The target is UPF0102 protein DCL49_03865, from unclassified Candidatus Omnitrophota.

Target sequence: MSRYKIDLGKSSESMAAGYLEKNGYKILECNYKSRFGEIDIIATDKRTMCFVEVKSRSSCGHGLPKEAVDRHKQHKISQSALSYIKERQLMNQSCRFDVLSVLKDTNKQSQFELIKNAFELECNYSY

Starting nanobody, numbered sequentially like the target: QVQLVESGGGLVQAGGSLRLSCAASGIGPFISSYAWYRQDPGKQRALVARILVVGGTSYDDSVKGRFTISRDNAKNTVHLQMNSLKPEDTAVYYCNADDALREIDYWGQGTQVTVSS

Backbone model:
């Protein structure tokens, strides 16, 4: 999200960061890149390290957040999170994967749906 | 361990400018924000400006347009550019760092800013 830094108030990821902060998350990093893939937002929720996937959704959708993050993407996010964990020496830290959906509606404010612990990784594993 | 050291305070005439600096050392990778607070005599510390390590800033309404918080990642320093100073800006200014993972705030010892009429 290098373009994202310039337009902080408009993109789904910029709005997601603001939403998370209003909900008690503290953001450590956006757009973490590893050789395996990217993590949109890395934050804490209290003492839990959260790897957050941000998704834009069409209006009128009635999908569960899990349906929008397939297994291949889950694996890439997990590998990227493990890379982050090794780099920061966090092998014993509680970690969680969250999904934040941003519903854009041309007639209304954006709406948010946060699913905590949307898929699993055990943060004590290392590669 | 973690130290925050403020500098740049002093005496300045109303309408003048000062630039506060905060040098951070011993910090870990989990600082989520830096901030400047001020303390008026007999009052609690109040937030003046905050900068998130991911780039967003926020300001108290009384200083918007006059003060600018910024950060130099390479030097681990945080700055507060204070322009158009008023006598009511007179206070002790404190640097703050928020360690998100440990849920701890770190504080400097403060630097006095005095704005004369």
């Amino acid at each position: 999200m290098s373009r994202y830094k310039i337009d902080l108030g408009k993109s789904s990821e910029s709005m997601a960061a603001g939403y998370l902060e209003k909900n008690g998350y503290k953001i450590l990093e956006c757009n973490y890149k590893s050789r395996f893939g990217e993590i949109d937002i890395i934050a804490t929720d209290k003492r839990t390290m959260c790897f957050v996937e941000v998704k834009s959704r069409s209006s009128c959708g009635h999908g569960l957040p899990k349906e929008a993050v397939d297994r291949h993407k889950q694996h890439k996010i997990s590998q990227s999170a493990l890379s982050y964990i090794k780099e920061r020496q966090l092998m014993n830290q509680s970690c969680r994967f969250d999904v934040l959906s941003v519903l854009k509606d041309t007639n209304k404010q954006s709406q948010f749906e946060l699913i905590k612990n949307a898929f699993e990784l055990e943060c004590n594993y290392s590669y | 361990q973690v130290q925050l050291v403020e500098s740049g305070g002093g005496l300045v005439q109303a309408g003048g400018s000062l630039r506060l600096s905060c040098a951070a050392s011993g910090i870990g990778p989990f600082i989520s924000s830096y901030a400047w607070y001020r303390q008026d005599p007999g009052k609690q510390r109040a937030l003046v400006a905050r900068i998130l390590v991911v780039g967003g800033t926020s300001y108290d309404d009384s200083v918007k347009g006059r003060f600018t918080i910024s950060r130099d990642n390479a030097k681990n320093t945080v700055h507060l550019q204070m322009n158009s100073l008023k006598p009511e800006d007179t206070a002790v200014y404190y640097c703050n760092a928020d360690d998100a993972l440990r849920e701890i705030d770190y504080w400097g010892q403060g630097t006095q800013v005095t704005v004369s009429s």

The structures and binding outcomes here are all predictions, with no measurements behind them.

What happens with I31M, at a CDR1 isoleucine that only grazes target L28? Predicted affinity falls sharply, and the nanobody can no longer be placed reliably. So faint a contact hardly explains this; perhaps the branched isoleucine supports the loop's shape. The starting nanobody remains the parent sequence, which changes only when a design improves on it.

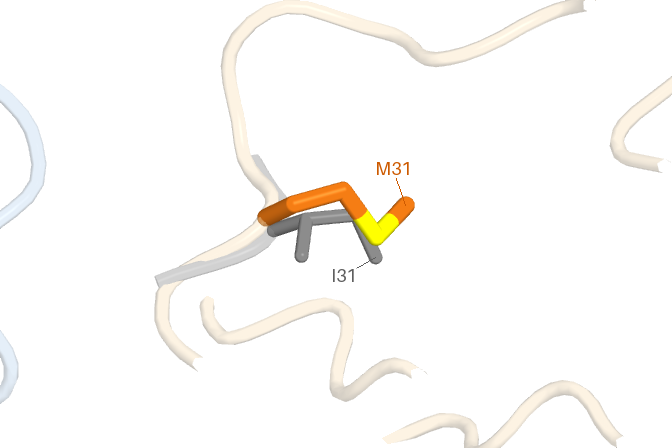
I31M, with the old side chain gray and the new one orange; target residues, blue in close-ups, are too distant to appear here. Throughout, dashed lines are the polar contacts of just the one model drawn; the text follows the consensus of the predictions, so the two can differ.

Suppose CDR1 takes F30H and S32A, where F30 rests on target M49 and L90 and S32 brushes target K26, I27 and L28: what follows? This design is expected to be a weaker binder. H30 keeps L90 but loses M49, while A32 makes the same light contacts as serine. Polar histidine may suit this greasy patch less well, though either substitution could be responsible.

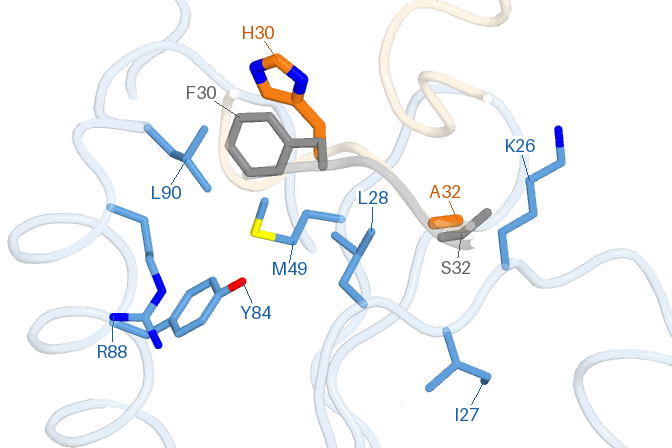
F30H and S32A with target K26, L28, M49 and L90.

How about F30L at that same patch, together with E103Y, replacing a CDR3 glutamate that lies against target K46 and R47? The pair is predicted to be very harmful, and no dependable complex emerges. Losing the ring at position 30 could matter, as could losing a negative charge beside two basic residues.

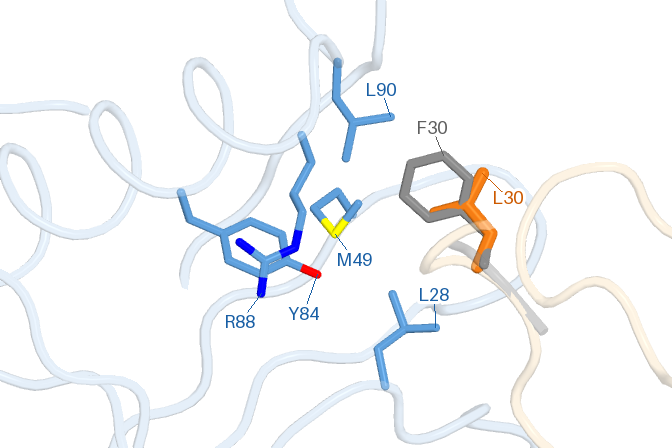
F30L among target L28, M49, Y84, R88 and L90.

Binder L52 in CDR2 touches target E21, and binder L101 in CDR3 touches target T44, M49 and Q93. What do L52M and L101I do? Predicted affinity falls steeply, leaving the binding geometry uncertain. Both substitutions preserve hydrophobicity, so side-chain shape probably matters at one site or both.

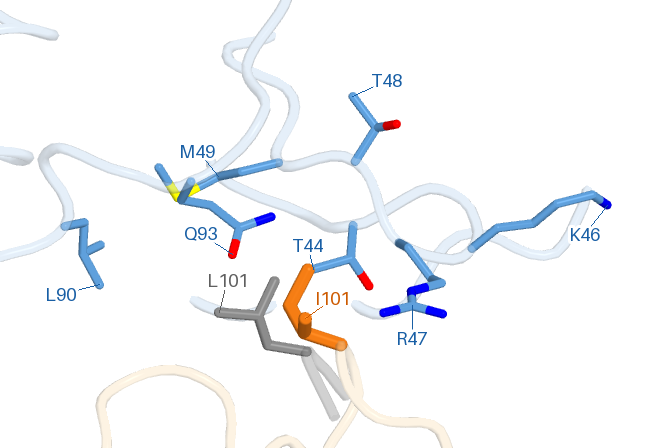
L101I near target T44, M49, L90 and Q93.

What if Y59N, at a CDR2 position without a steady target contact, accompanies E103W beside target K46 and R47? Predicted affinity rises, and this becomes the parent sequence. W103 spreads across target K26, D45, K46 and R47 and hydrogen-bonds to the K46 backbone. Nearby, binder A100 gains target L28, and binder L101 trades target T44 and M49 for L90. The broad indole ring, well suited to lying along lysine side chains, is a plausible cause, although Y59N may contribute.

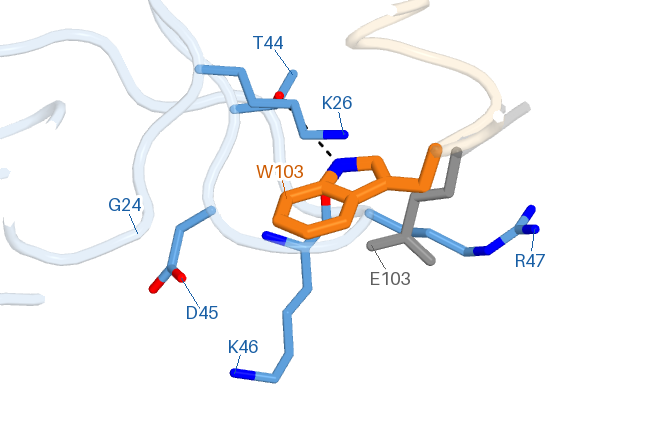
E103W with target K26, D45, K46 and R47.

Binder S32 now sits against target K26. How does S32R fare? It is expected to give a much weaker binder, with no convincing docked arrangement. A long, positive side chain probably crowds this spot and repels the lysine.

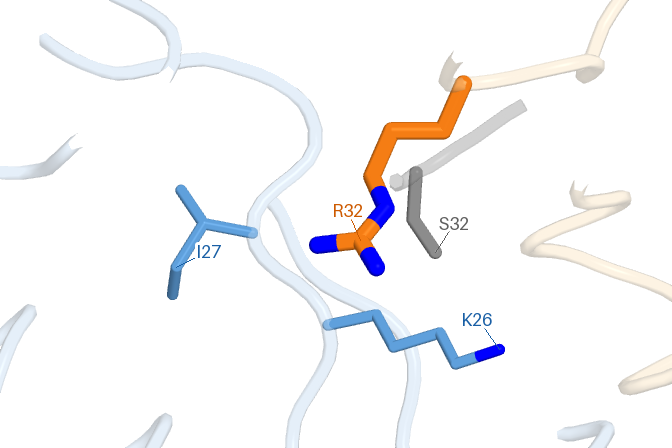
S32R beside target K26 and I27.

In CDR3, A100 contacts target K26 and L28 and hydrogen-bonds through its backbone to target T44, while L101 meets target L90 and Q93. What should we expect from A100Q and L101M? Together they are predicted to be severely harmful. No trustworthy structure shows why, but glutamine may be too large for a place where the backbone runs so close to the target.

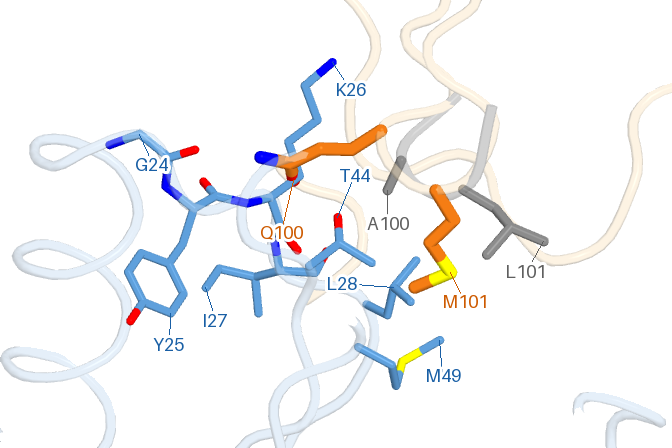
A100Q and L101M overlaid on the parent's pose, near target K26, L28, T44 and M49.

Two binder residues share target K26: S32 touches it, and D98 in CDR3 forms a salt bridge with it. Where do S32F and D98G lead? To a large fall in predicted affinity, without a settled binding mode. Glycine cannot make the salt bridge, and phenylalanine may overfill the serine's space; either could be enough.

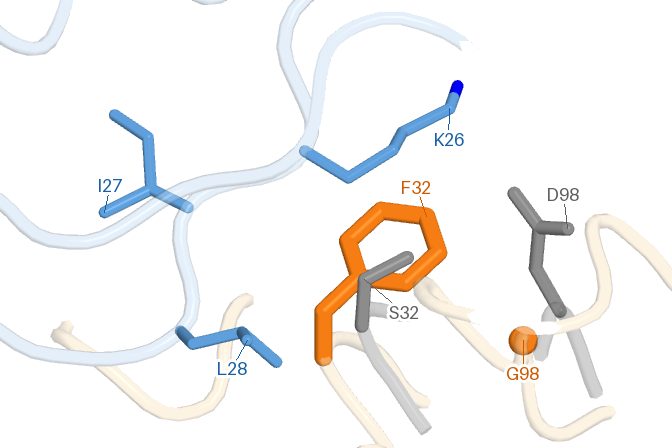
S32F and D98G with target K26, I27 and L28.

Binder F30 now lies on target L28, R88 and L90, and V54 in CDR2 on target I27, E29 and C30. What comes of F30I with V54L? A far weaker binder is expected, and its position on the target is unclear. Isoleucine may be a poor stand-in for a flat ring, but the longer side chain at 54 could also be at fault.

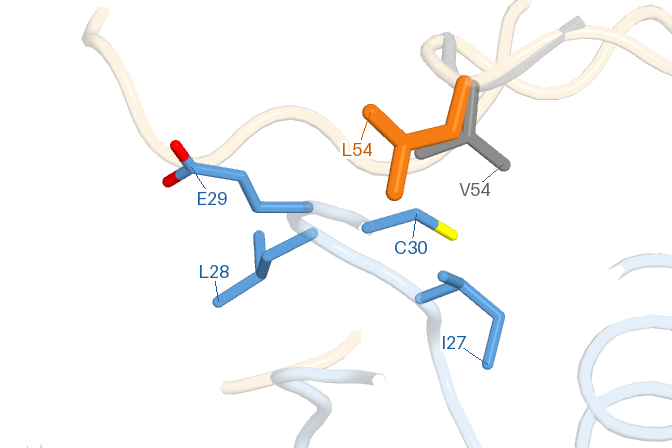
V54L overlaid on the parent's pose, beside target I27, L28, E29 and C30.

And two glycines, S58G and A100G? S58 in CDR2 has no consistent partner, whereas A100 touches target K26 and L28 and bonds to T44. The pair is predicted to be helpful, and both enter the parent sequence. G100 gives up alanine's packing but keeps the backbone hydrogen bond, and G58 skims target Y4, K5 and I6. Binder L52 gains target L8, and binder T57 pairs its backbone with that of target D7. Removing side chains may let the backbones settle closer, though the two effects cannot be separated.

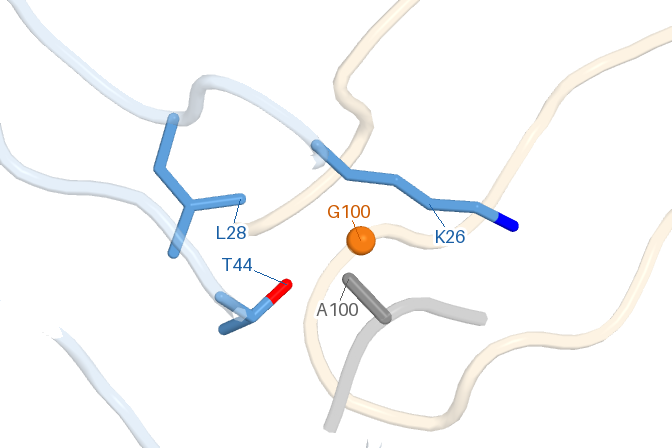
A100G with target K26, L28 and T44.

What would tryptophans do, with F30W at the target's L28, R88 and L90 patch and D98W at the salt bridge to target K26? Predicted affinity falls a long way, and no credible complex is found. The charge pair is necessarily lost, and either large ring might be hard to accommodate.

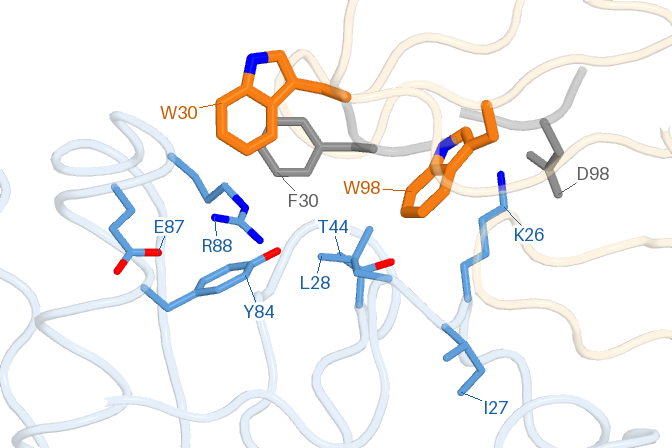
F30W and D98W near target K26, L28, Y84 and R88.

G56 in CDR2 lightly touches target I6, D7 and L8. What does G56N bring? This design is expected to be a stronger binder and becomes the parent sequence. N56 rests on target I6 and hydrogen-bonds to the backbones of target D7 and S14 and to the S14 side chain. Binder R50 gains a salt bridge with target E21, and binder N59 a backbone pairing with target K5, while binder L52 leaves target L8. This substitution stands alone, so it earns the credit; its short amide, both donor and acceptor, probably helps fasten CDR2 to the target's N-terminal segment.

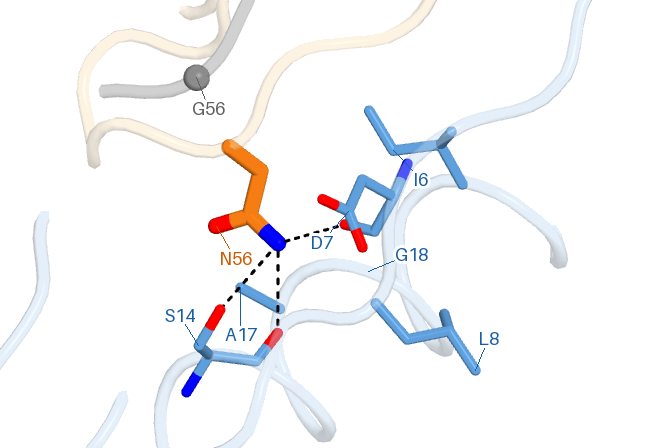
G56N among target I6, D7, L8 and S14.

How does the interface respond to F30P, again at target L28, R88 and L90, plus T57M, where the binder backbone pairs with target D7? The combination is predicted to be strongly harmful, and the nanobody shifts. P30 retains only L28, while M57 loses the D7 bond and just reaches target S14. Binder L47 and R50 leave target Y4, and the salt bridge to target E21 breaks. Proline offers less surface and restricts the backbone, so it may start the movement, though M57 could too.

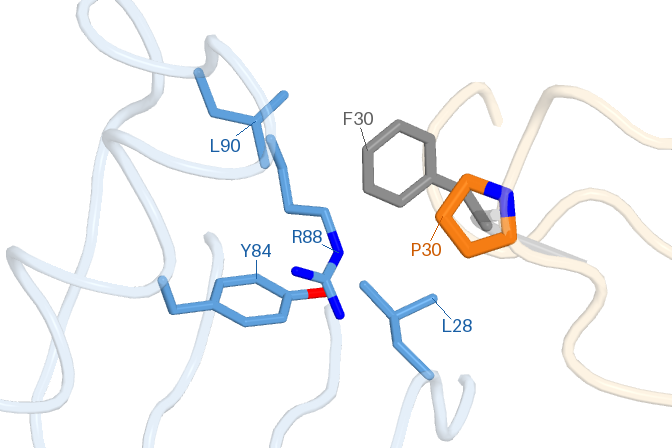
F30P with target L28, Y84, R88 and L90.

What about longer side chains in CDR2, V54M and N56Q? The valine contacts target I27, E29 and C30, and the asparagine bonds to target D7 and S14. Predicted affinity falls. M54 exchanges target E29 for A17, and binder V53 gains target I27. Q56 keeps target I6 and the S14 side-chain bond, but its bonds to the target backbone disappear, as does the pairing of binder N59 with target K5. Glutamine's extra carbon likely puts the amide out of register.

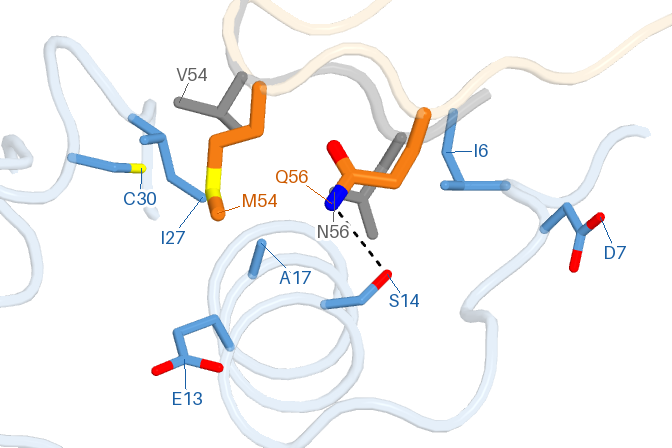
N56Q and V54M with target I6, D7, S14, A17, I27 and C30.

Binder G100 bonds to target T44, and binder L101 leans on target L90. Which way do G100A and L101K move things? Toward a weaker predicted binder. A100 keeps the bond and regains target K26 and L28, and K101 still reaches L90, so the contacts do not explain the loss. Placing a charge against leucine may carry a cost.

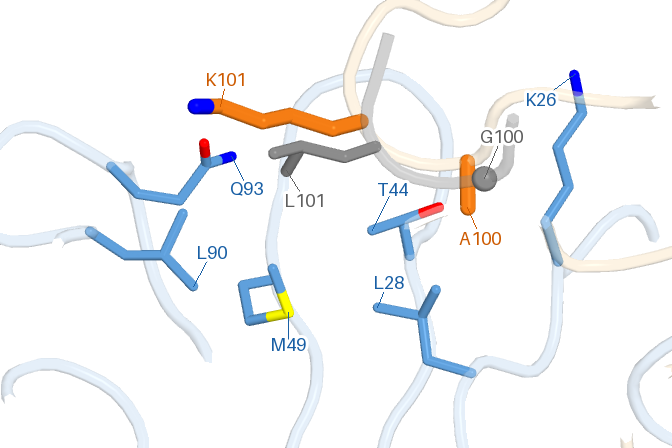
G100A and L101K near target K26, L28, T44 and L90.

What is the effect of G58A with W103E, when G58 skirts target Y4 through D7, and W103 covers target K26, T44, D45 and K46, hydrogen-bonding to T44 and the K46 backbone? It is predicted to be harmful. E103 only brushes target K46 and R47, despite their opposite charge. A58 gains packing against target Y4 and I6, and binder P29 against target R88, while binder L101 moves from target L90 to T44. However, binder N56 loses its bond to the target S14 side chain, and binder N59 its pairing with target K5. The missing indole and a displaced CDR2 may both count.

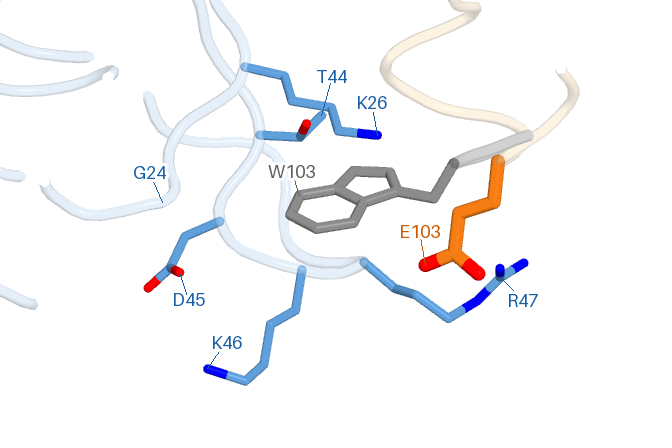
W103E with target K26, T44, D45, K46 and R47.

Binder F30 and L101 both touch target L90, with F30 also on L28 and R88. What if they turn polar, as F30N and L101S? Predicted affinity falls heavily, and no reliable placement remains. Small polar groups probably cannot cover this largely hydrophobic surface.

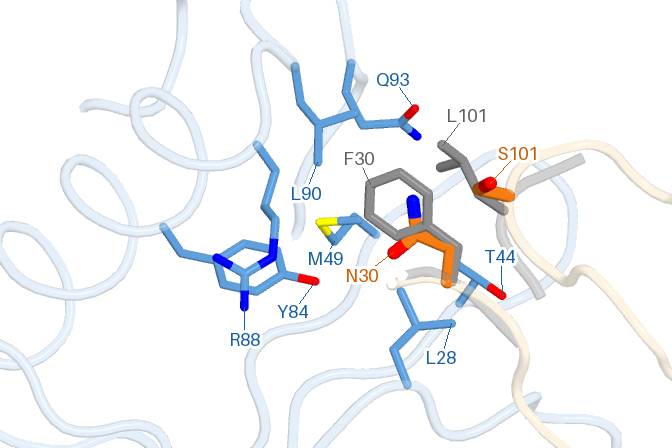
F30N and L101S overlaid on the parent's pose, near target L28, M49, R88 and L90.

How do G100S and W103M play out, given that both old residues bond to target T44 and the tryptophan also covers target K26, D45 and K46? The design is expected to be a much weaker binder. S100 touches K26 and hydrogen-bonds to T44, but M103 contacts only target R47. Binder L101 swaps target L90 for M49, and CDR2 loses its salt bridge to target E21 and backbone pairing with target K5. Methionine seems unable to replace the indole's breadth and hydrogen bonding, and serine may also nudge the loop.

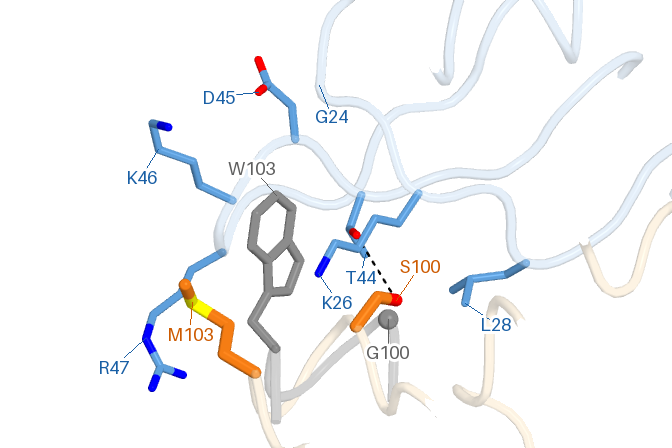
W103M and G100S with target K26, T44, K46 and R47.

The best design overall carries G56N, S58G, Y59N, A100G and E103W. Its interface is confidently modelled, and it is expected to be a far stronger binder than the starting nanobody.

Final sequence: QVQLVESGGGLVQAGGSLRLSCAASGIGPFISSYAWYRQDPGKQRALVARILVVGNTGNDDSVKGRFTISRDNAKNTVHLQMNSLKPEDTAVYYCNADDGLRWIDYWGQGTQVTVSS

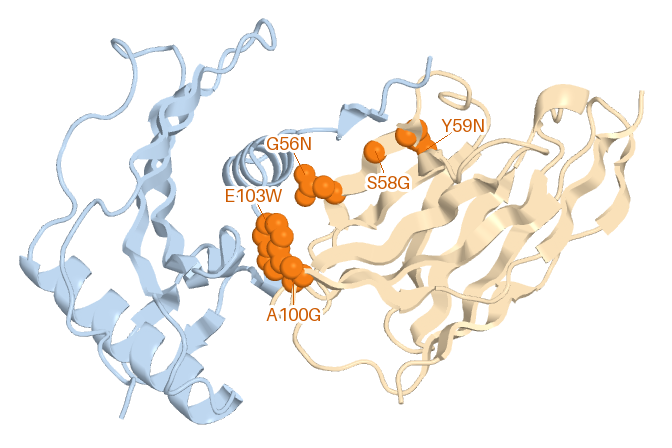
The final complex, with the target pale blue, the binder pale orange and side chains that differ from the start as orange spheres.

So what does this target want? In and around CDR2, the predictions favor close backbone pairing, with binder T57, N59 and framework D61 bonding to target D7, K5 and R3. Asparagine at 56 is the one gain shown in isolation, while glycine at 58 and asparagine at 59 each arrive with another substitution. Binder L47, L52 and V54 add hydrophobic packing, and R50 pairs with target E21. In CDR3, the favored combination is aspartate at 98 for target K26, glycine at 100 by target T44, leucine at 101 on target L90, and a broad, hydrogen-bonding tryptophan at 103. In CDR1, it is phenylalanine at 30 on target L28, R88 and L90, isoleucine at 31 and a small residue at 32.

The predictions argue directly against methionine at binder position 31 and arginine at 32. With the caution due to paired substitutions, they also discourage replacing F30, L101 or W103, removing the charge at 98, and lengthening the side chains at 56 or 100.